# Antibody Fv substitutions against a DUF433 protein

The target is a DUF433 domain-containing protein from Jiangella.

Target sequence: MCVCHPWHTEGVNGFDRITIEPGKMGGQPCIRGHRLTVEHLLRLIGAGWSLEQVQEEFPFIEAADLQQAIAYASFSVREFHLPVKQSA

Starting Fv, numbered sequentially along each chain: VH: EVKLVESGGGLVKPGGSLKLSCAASGFKVRFYDESWVRQTPEKRLEWVVSIASFGSAFYLDSVKGRFTVSRDNARNILYLQMTSLRSEDTAMYFCARRAMYPGKNPEESDVWGAGTSVTVSS VL: DVLMTQTPLSLPVSLGDQASISCRSSQTLVTYEGDSDLDWFLQKPGQSPKLLIYKASNRFSGVPDRFSGSGSGTDFTLKISRVEAEDLGVYYCFQDYTDLFTFGGGTKLEIK

Here is the predicted structure of the unmutated complex.
């Protein structure tokens, strides 16, 4: 039996700006079918890029894309906890 | 000014190895997808490898297992380690940062180096 | 792998002529939002390739309006309305729809 998940977002109500497609960035979550992953977008923000700076390099990006990318990542944090240094 | 400069090409015998370097200036390589593209003597263009900003690389099938792309973020250099070289790998190798969509600075949206020549010959 | 077939391989023209170059992909290049992941590049002698057209029909910044791209899905055309000497070189179509990017075989635009 073949179990196929062509557009999967982990059982949460759909993120209509997040796409998962075979053969695009190795199946990683991307923004609206563009070759910009959610990870890439969020790492730019985490490195101090403003939305305007992101849009200069990726003109298709809208504020709502970033909002959904953050929401998608926030949902993922509920499922996975990476080790971090605890406060002393 | 966004600029890419390749080096490390040369003449090598079949089965040999070379490591190409792509020195980037005007931007940080860690934040951008970058690629190696080659042009054969017959003028065919082949996209050899692309490396995503944060880890994944997608290789041309004929070079998988023989070529490895990597970044040195501290030195701002993209590398292409080539091993088990074949005569078919003879080409001009370009480093490129390709625009999927042009940004507001078009000179920075489609940036290629001038290339470095690799010849694989007995 | 997506095969990109360009025709013709060589296109001799006189200056001022219209030129038309075809590209066919072995599968659809239509994206999630309905545009096509097809670009056109020009490579002049001794230079690296330069982007002309992206997403089938959009001129890259600084590209003269005598260049136009059309088509969708699998069949694409680049037209040059009045060929100038600076337009001579090799034209390549290109797809980045899949993770294994591929070029067409090239079309050499040259003087008769």
């Amino acid at each position: 039996m073949c179990v196929c998940h062509p557009w999967h977002t982990e059982g949460v109500n759909g993120f209509d700006r997040i796409t998962i497609e075979p053969g695009k960035m190795g199946g990683q979550p991307c923004i609206r079918g563009h070759r910009l992953t959610v990870e890439h977008l969020l790492r730019l923000i985490g490195a101090g890029w403003s939305l305007e700076q992101v849009q200069e390099e990726f003109p298709f990006i809208e504020a709502a894309d970033l909002q959904q990318a953050i929401a998608y990542a926030s949902f993922s944090v509920r499922e996975f906890h990476l080790p971090v240094k605890q406060s002393a | 000014e966004v600029k890419l400069v390749e080096s490390g090409g040369g003449l090598v015998k079949p089965g040999g190895s070379l490591k190409l370097s792509c020195a980037a200036s005007g931007f940080k390589v860690r934040f951008y997808d970058e690629s190696w593209v080659r042009q054969t003597p017959e003028k065919r263009l082949e996209w050899v490898v692309s490396i995503a900003s944060f880890g994944s690389a997608f290789y041309l099938d004929s070079v998988k297992g023989r070529f490895t792309v990597s970044r040195d973020n501290a030195r701002n250099i993209l590398y292409l380690q080539m091993t088990s070289l074949r005569s078919e790998d003879t080409a001009m190798y370009f480093c490129a940062r390709r625009a999927m969509y042009p940004g507001k600075n078009p000179e920075e949206s489609d940036v290629w180096g001038a290339g470095t020549s690799v010849t694989v010959s007995s | 792998d997506v095969l990109m077939t360009q025709t013709p391989l060589s296109l001799p023209v006189s200056l001022g002529d219209q030129a038309s170059i075809s590209c066919r992909s072995s599968q659809t290049l239509v994206t999630y939002e309905g545009d096509s992941d097809l670009d056109w590049f020009l490579q002049k002698p001794g230079q690296s390739p330069k982007l002309l057209i992206y997403k089938a029909s959009n001129r890259f910044s600084g590209v003269p309006d005598r260049f136009s791209g059309s088509g969708s899905g699998t069949d694409f055309t680049l037209k040059i309305s009045r060929v100038e000497a600076e337009d001579l070189g090799v034209y390549y179509c290109f797809q980045d729809y899949t993770d294994l990017f591929t070029f067409g075989g090239g079309t050499k635009l040259e003087i008769k």

All structures and outcomes here were computed, and none has been tested by experiment.

## Light-chain F101P

Let's start with light-chain F101P, which was predicted to hurt binding badly compared with the starting design, our initial reference. In CDR-L3, F101 had rested against target R35. With proline, no reliable pose emerged. Losing the aromatic ring or constraining the loop's backbone could each be responsible.

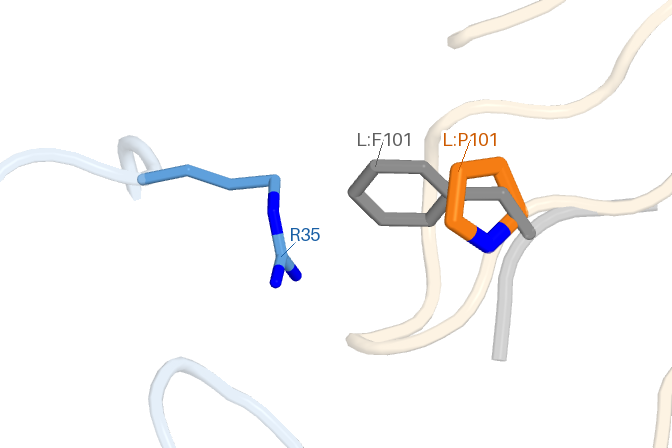
Light-chain F101P beside target R35, with the old side chain in gray, the new one in orange and the target in blue. These views use one predicted model apiece and draw its polar contacts as dashes; the text goes by what most predictions agree on, which may be fewer bonds.

## Light-chain D37Y

Light-chain D37Y probably left the Fv binding far less tightly, according to the prediction. This CDR-L1 aspartate had formed a salt bridge with target K24, which a bulky, neutral tyrosine cannot replace. The variant could not be placed with confidence, so that explanation is an inference.

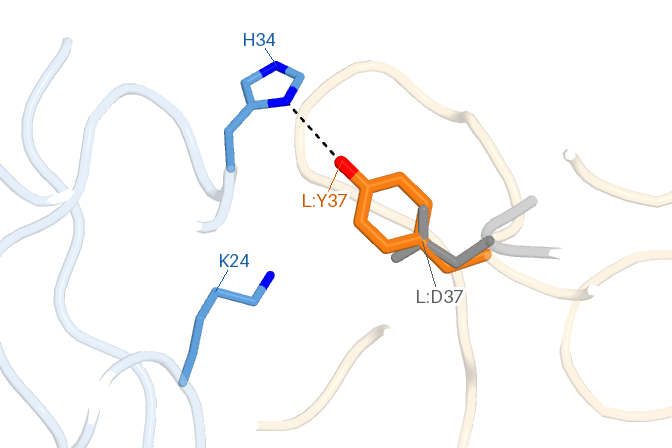
Light-chain D37Y with target K24 and H34.

## Light-chain T98Y

Light-chain T98Y was expected to weaken the complex. The CDR-L3 threonine had only grazed target G23 and R35, while tyrosine packed against G23. New contacts appeared elsewhere, including a hydrogen bond from light-chain Y97 to target E21. However, target K24 lost its salt bridge with light-chain D37 and its backbone hydrogen bond with Y97, which may have outweighed the gains.

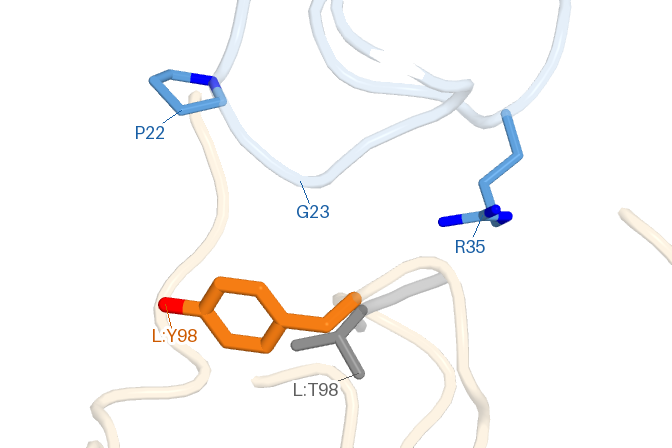
Light-chain T98Y with target P22, G23 and R35.

## Heavy-chain M100P

Next came heavy-chain M100P, which was predicted to help binding and became the reference. In CDR-H3, methionine had lain against target R35 and F58, and proline kept the F58 contact. The contacts alone do not explain the gain, though proline may have steadied the loop in a suitable shape.

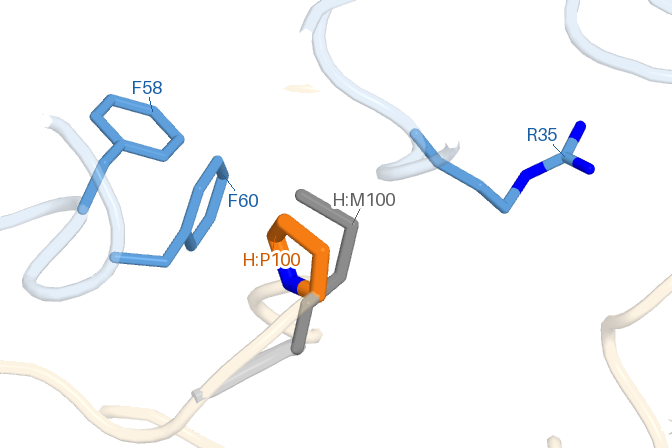
Heavy-chain M100P with target R35, F58 and F60.

## Heavy-chain F31S

With heavy-chain F31S, modelled binding was much looser. In CDR-H1, F31 had made a backbone hydrogen bond to target H40 and settled against L44, A47 and W49, a hydrophobic patch at the end of a helix. Serine only brushed target E57. The pose shifted, and heavy-chain Y32, S53 and F58 lost contacts too, suggesting that the ring had helped position the Fv.

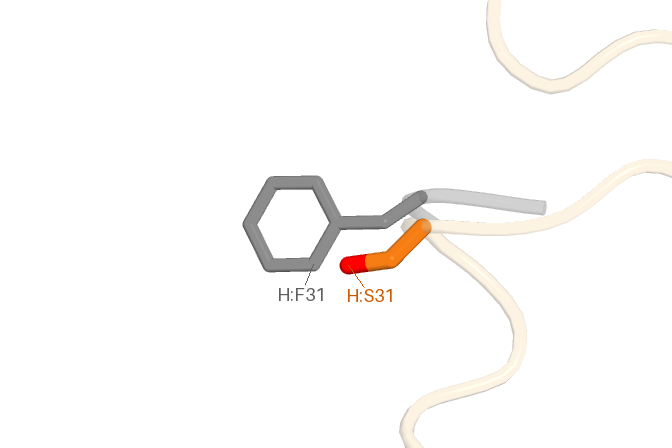
Heavy-chain F31S, with the old binder superimposed on the new pose and no target residue near enough to draw.

## Light-chain D96Q

Light-chain D96Q was expected to leave the complex about as strong as the reference, and was not kept. The CDR-L3 aspartate had packed against target R35 and made a backbone hydrogen bond to it, whereas glutamine hardly reached it. Other partners of R35, such as light-chain D99, may have been enough.

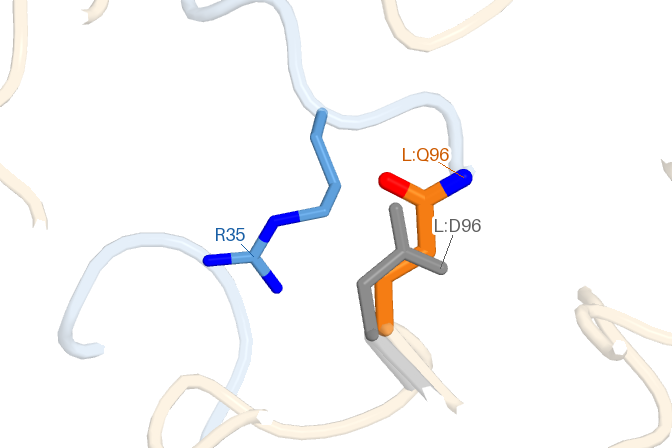
Light-chain D96Q with target R35.

## Heavy-chain F58Y

Consider heavy-chain F58Y, which made little difference to predicted binding and was not carried forward. Both rings at this CDR-H2 position lay against target M25 and G26, and tyrosine added hydrogen bonding to their backbone. Such bonds replace ones to water, so the net benefit can be small.

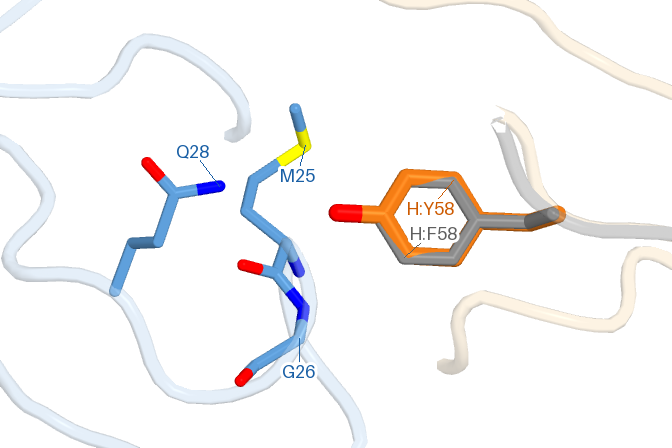
Heavy-chain F58Y with target M25, G26 and Q28.

## Heavy-chain F31R

Heavy-chain F31R left the Fv binding far less tightly in the prediction. Arginine formed a salt bridge with target E57 but gave up phenylalanine's hydrophobic contacts and backbone bond to target H40. Heavy-chain Y32, S53 and Y101 also lost packing. The new charge pair apparently could not make up for these losses.

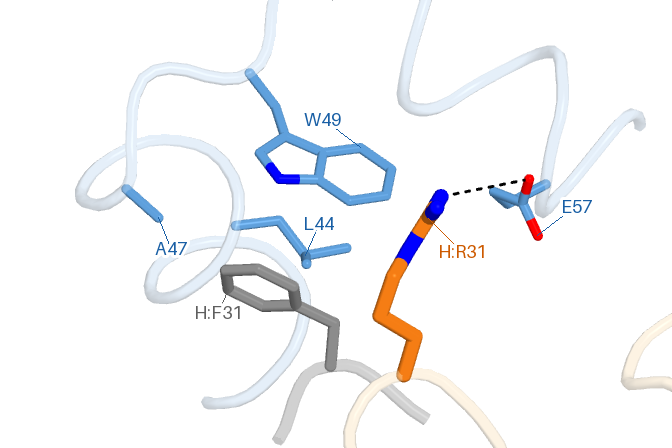
Heavy-chain F31R with target L44, A47, W49 and E57.

## Heavy-chain F31N

Heavy-chain F31N was expected to weaken the complex greatly. Asparagine only skimmed target H40, L44 and W49, without the backbone hydrogen bond. Heavy-chain K104 gained a contact with target P59, but that seemed poor compensation for the surface the ring had covered.

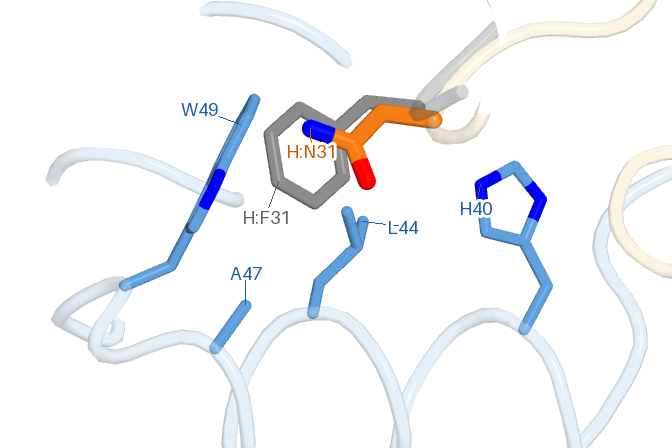
Heavy-chain F31N with target H40, L44, A47 and W49.

## Light-chain E33S

Now take light-chain E33S, which left predicted binding roughly unchanged, so the reference stood. The CDR-L1 glutamate had packed and formed a salt bridge with target R32, and hydrogen-bonded to H34. Serine scarcely met R32. A new backbone hydrogen bond between light-chain Y97 and target R35 may have compensated, or the original contacts may have contributed little.

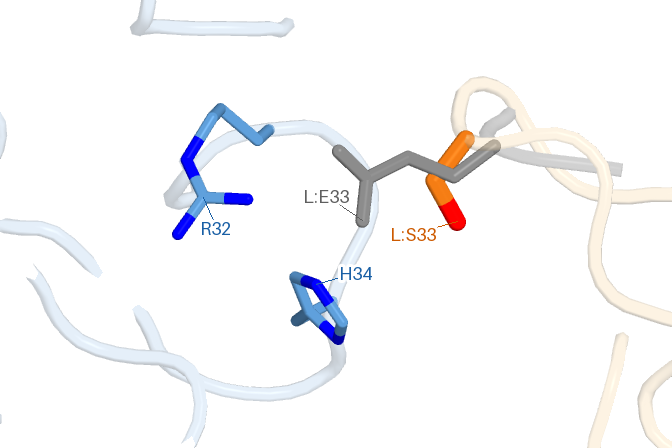
Light-chain E33S with target R32 and H34.

## Heavy-chain F31M

Heavy-chain F31M probably loosened binding, going by the model. Methionine preserved the backbone bond to target H40 and the packing on W49, but not on L44 or A47. Heavy-chain S53 also lost its contact with target H40. A flexible hydrophobic chain seemed only a partial stand-in for a flat ring.

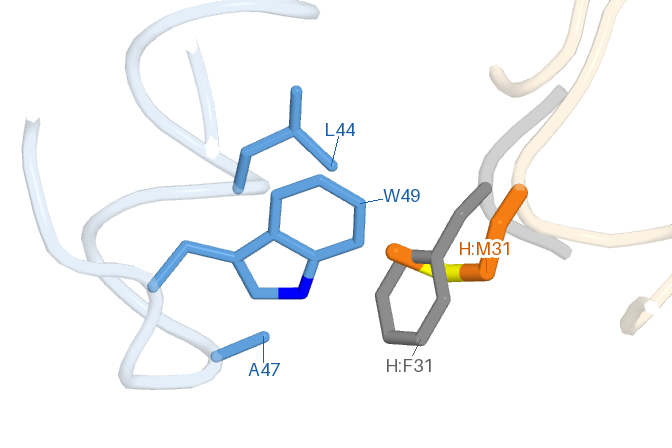
Heavy-chain F31M with target L44, A47 and W49.

## Light-chain D99T

Light-chain D99T was expected to weaken the complex severely. This CDR-L3 aspartate had nestled against the target loop from G23 to G26, hydrogen-bonding to its backbone while forming a salt bridge with target R35. Threonine yielded no dependable pose. Being neutral and branched near the backbone, it probably could not reproduce that network.

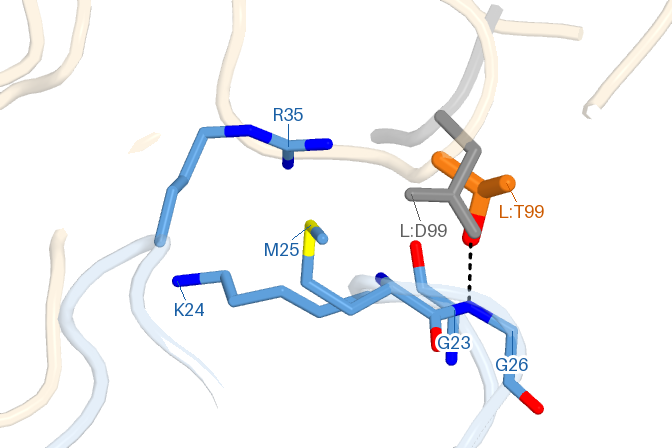
Light-chain D99T with target G23, K24, M25, G26 and R35.

## Heavy-chain A52Y

Let's turn to heavy-chain A52Y, which was predicted to hurt binding. In CDR-H2, alanine had been just within reach of target M25, and tyrosine packed against it. The added contact does not explain the decline, although the large ring may have been hard to accommodate.

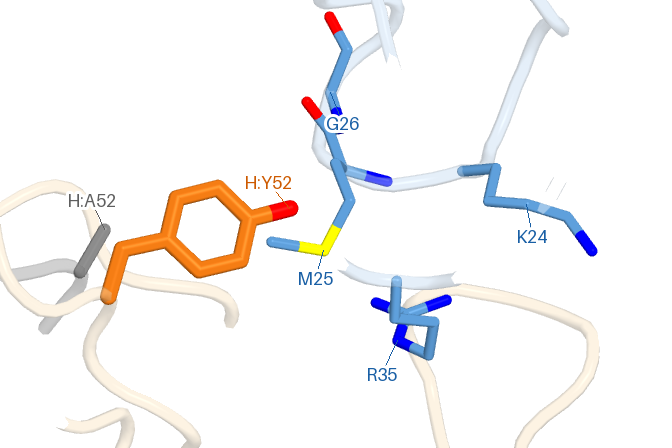
Heavy-chain A52Y with target K24, M25, G26 and R35.

## Heavy-chain D33I

Heavy-chain D33I left the Fv with weaker computed binding. The CDR-H1 aspartate had lightly touched target M25, R35 and H40, and isoleucine grazed only R35. Despite some new contacts, heavy-chain F31 lost its bond to target H40 and its packing on A47, while heavy-chain Y32 lost its packing on target E57. The aspartate may have mattered by keeping its neighbors in place.

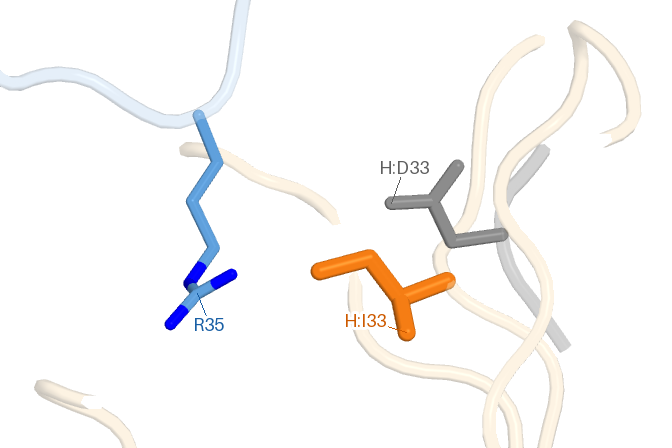
Heavy-chain D33I with target R35, with the old binder superimposed on the new pose.

## Heavy-chain Y32N

Heavy-chain Y32N was expected to weaken the complex. In the reference, this CDR-H1 tyrosine both packed against target E57 and hydrogen-bonded to it. Asparagine made only glancing contact, probably because it was too short to fill the same space.

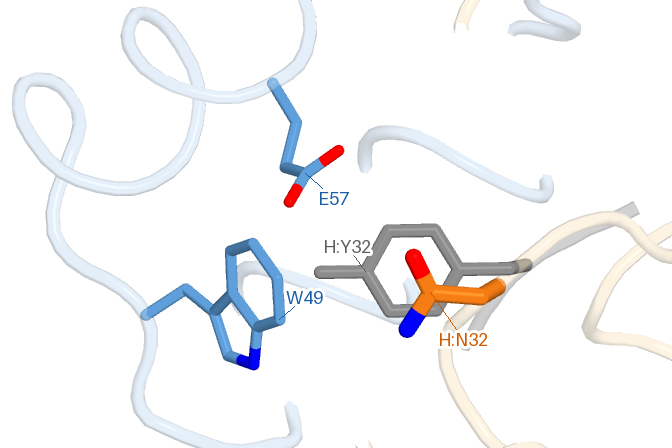
Heavy-chain Y32N with target W49 and E57.

## Heavy-chain F31L

Next was heavy-chain F31L, which was predicted to hurt binding. Leucine only brushed target W49, losing phenylalanine's other contacts, and light-chain D96 lost its backbone bond to target R35. As with methionine, being hydrophobic did not appear to be enough.

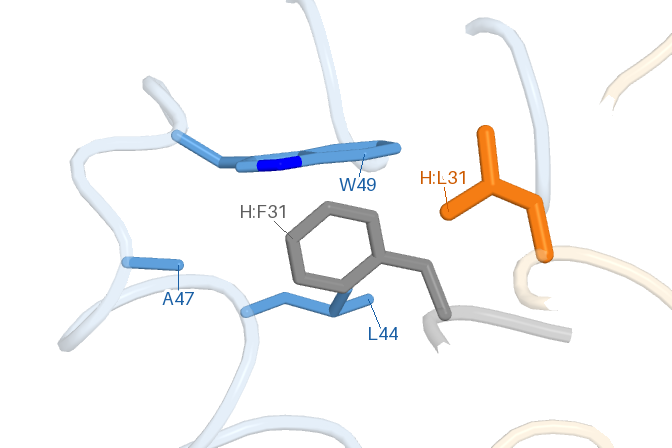
Heavy-chain F31L with target L44, A47 and W49.

## Heavy-chain Y32F

Heavy-chain Y32F left the Fv binding more tightly in the prediction and became the reference, joining M100P. Removing the hydroxyl cost the hydrogen bond to target E57, but the ring now packed against target W49 and F58 as well as E57. Together with the asparagine result, this suggested that aromatic packing mattered more here than hydrogen bonding.

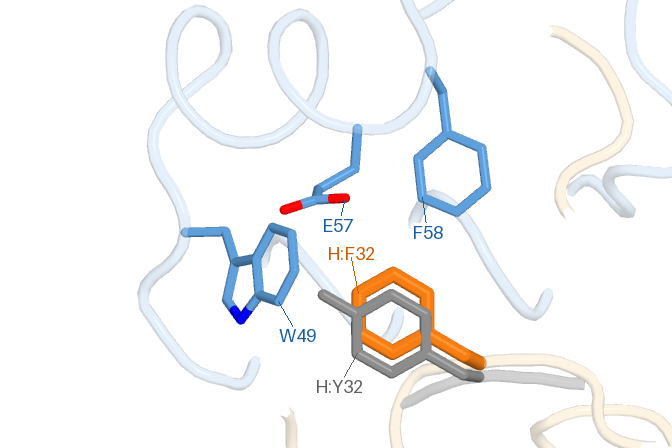
Heavy-chain Y32F with target W49, E57 and F58.

## Heavy-chain F31D

Heavy-chain F31D was expected to weaken the complex. Aspartate kept the backbone bond to target H40 and packing on L44 and W49, but lost A47. Elsewhere, heavy-chain Y101 gained contact with target H34, and heavy-chain K104 formed a salt bridge with target E56. A charge against a hydrophobic patch was probably costly, though the retained contacts may have limited the damage.

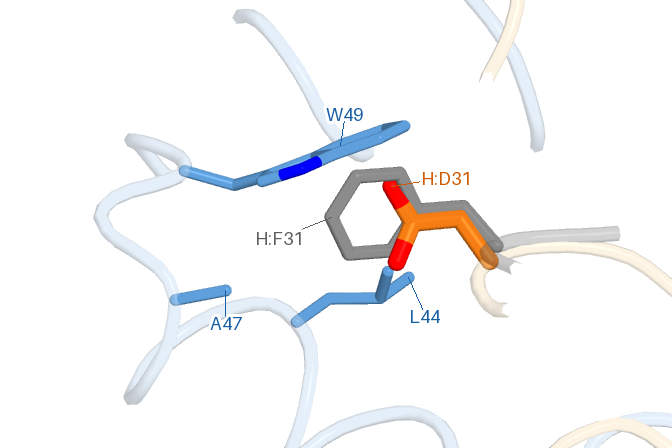
Heavy-chain F31D with target L44, A47 and W49.

## The resulting design

The best design combined heavy-chain M100P+Y32F. It was predicted to bind far better than the starting Fv, with a confidently modelled interface.

Its sequence: VH: EVKLVESGGGLVKPGGSLKLSCAASGFKVRFFDESWVRQTPEKRLEWVVSIASFGSAFYLDSVKGRFTVSRDNARNILYLQMTSLRSEDTAMYFCARRAPYPGKNPEESDVWGAGTSVTVSS VL: DVLMTQTPLSLPVSLGDQASISCRSSQTLVTYEGDSDLDWFLQKPGQSPKLLIYKASNRFSGVPDRFSGSGSGTDFTLKISRVEAEDLGVYYCFQDYTDLFTFGGGTKLEIK

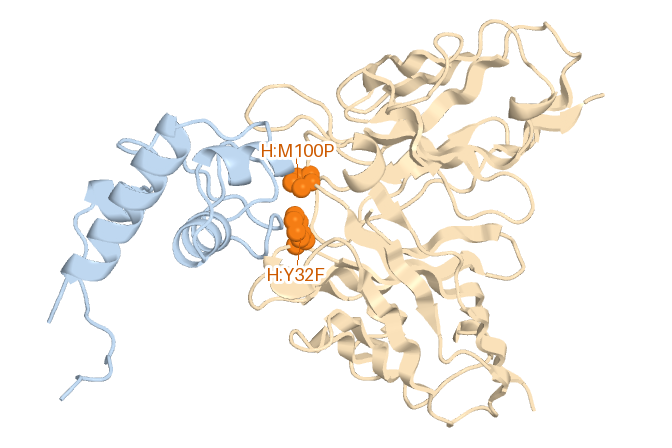
The whole final complex, with the target in pale blue, the binder in pale orange and the substituted side chains as orange spheres.

## What this target wants from a binder

On the heavy chain, the predictions favored aromatic rings against the target's hydrophobic surface. Phenylalanine at position 31, covering target L44, A47 and W49, beat every replacement tried, whether polar, charged or aliphatic. Position 32 did best with phenylalanine against target W49, E57 and F58. Proline was preferred to methionine at position 100, where it ended up against target R35, F58 and F60.

On the light chain, the predictions favored keeping D37 opposite target K24, D99 between the G23–G26 loop and R35, and F101 against R35. Each was tested with a single replacement, so other options remain open. There was more freedom at light-chain positions 33 and 96, which tolerated serine and glutamine respectively, and at heavy-chain position 58, which accepted tyrosine.

The predictions argued against putting tyrosine in place of the small heavy-chain A52 or light-chain T98, and against isoleucine at heavy-chain position 33. A new contact was no guarantee of better predicted binding, especially when it came at the expense of the CDR-H1 packing or the contacts around target K24.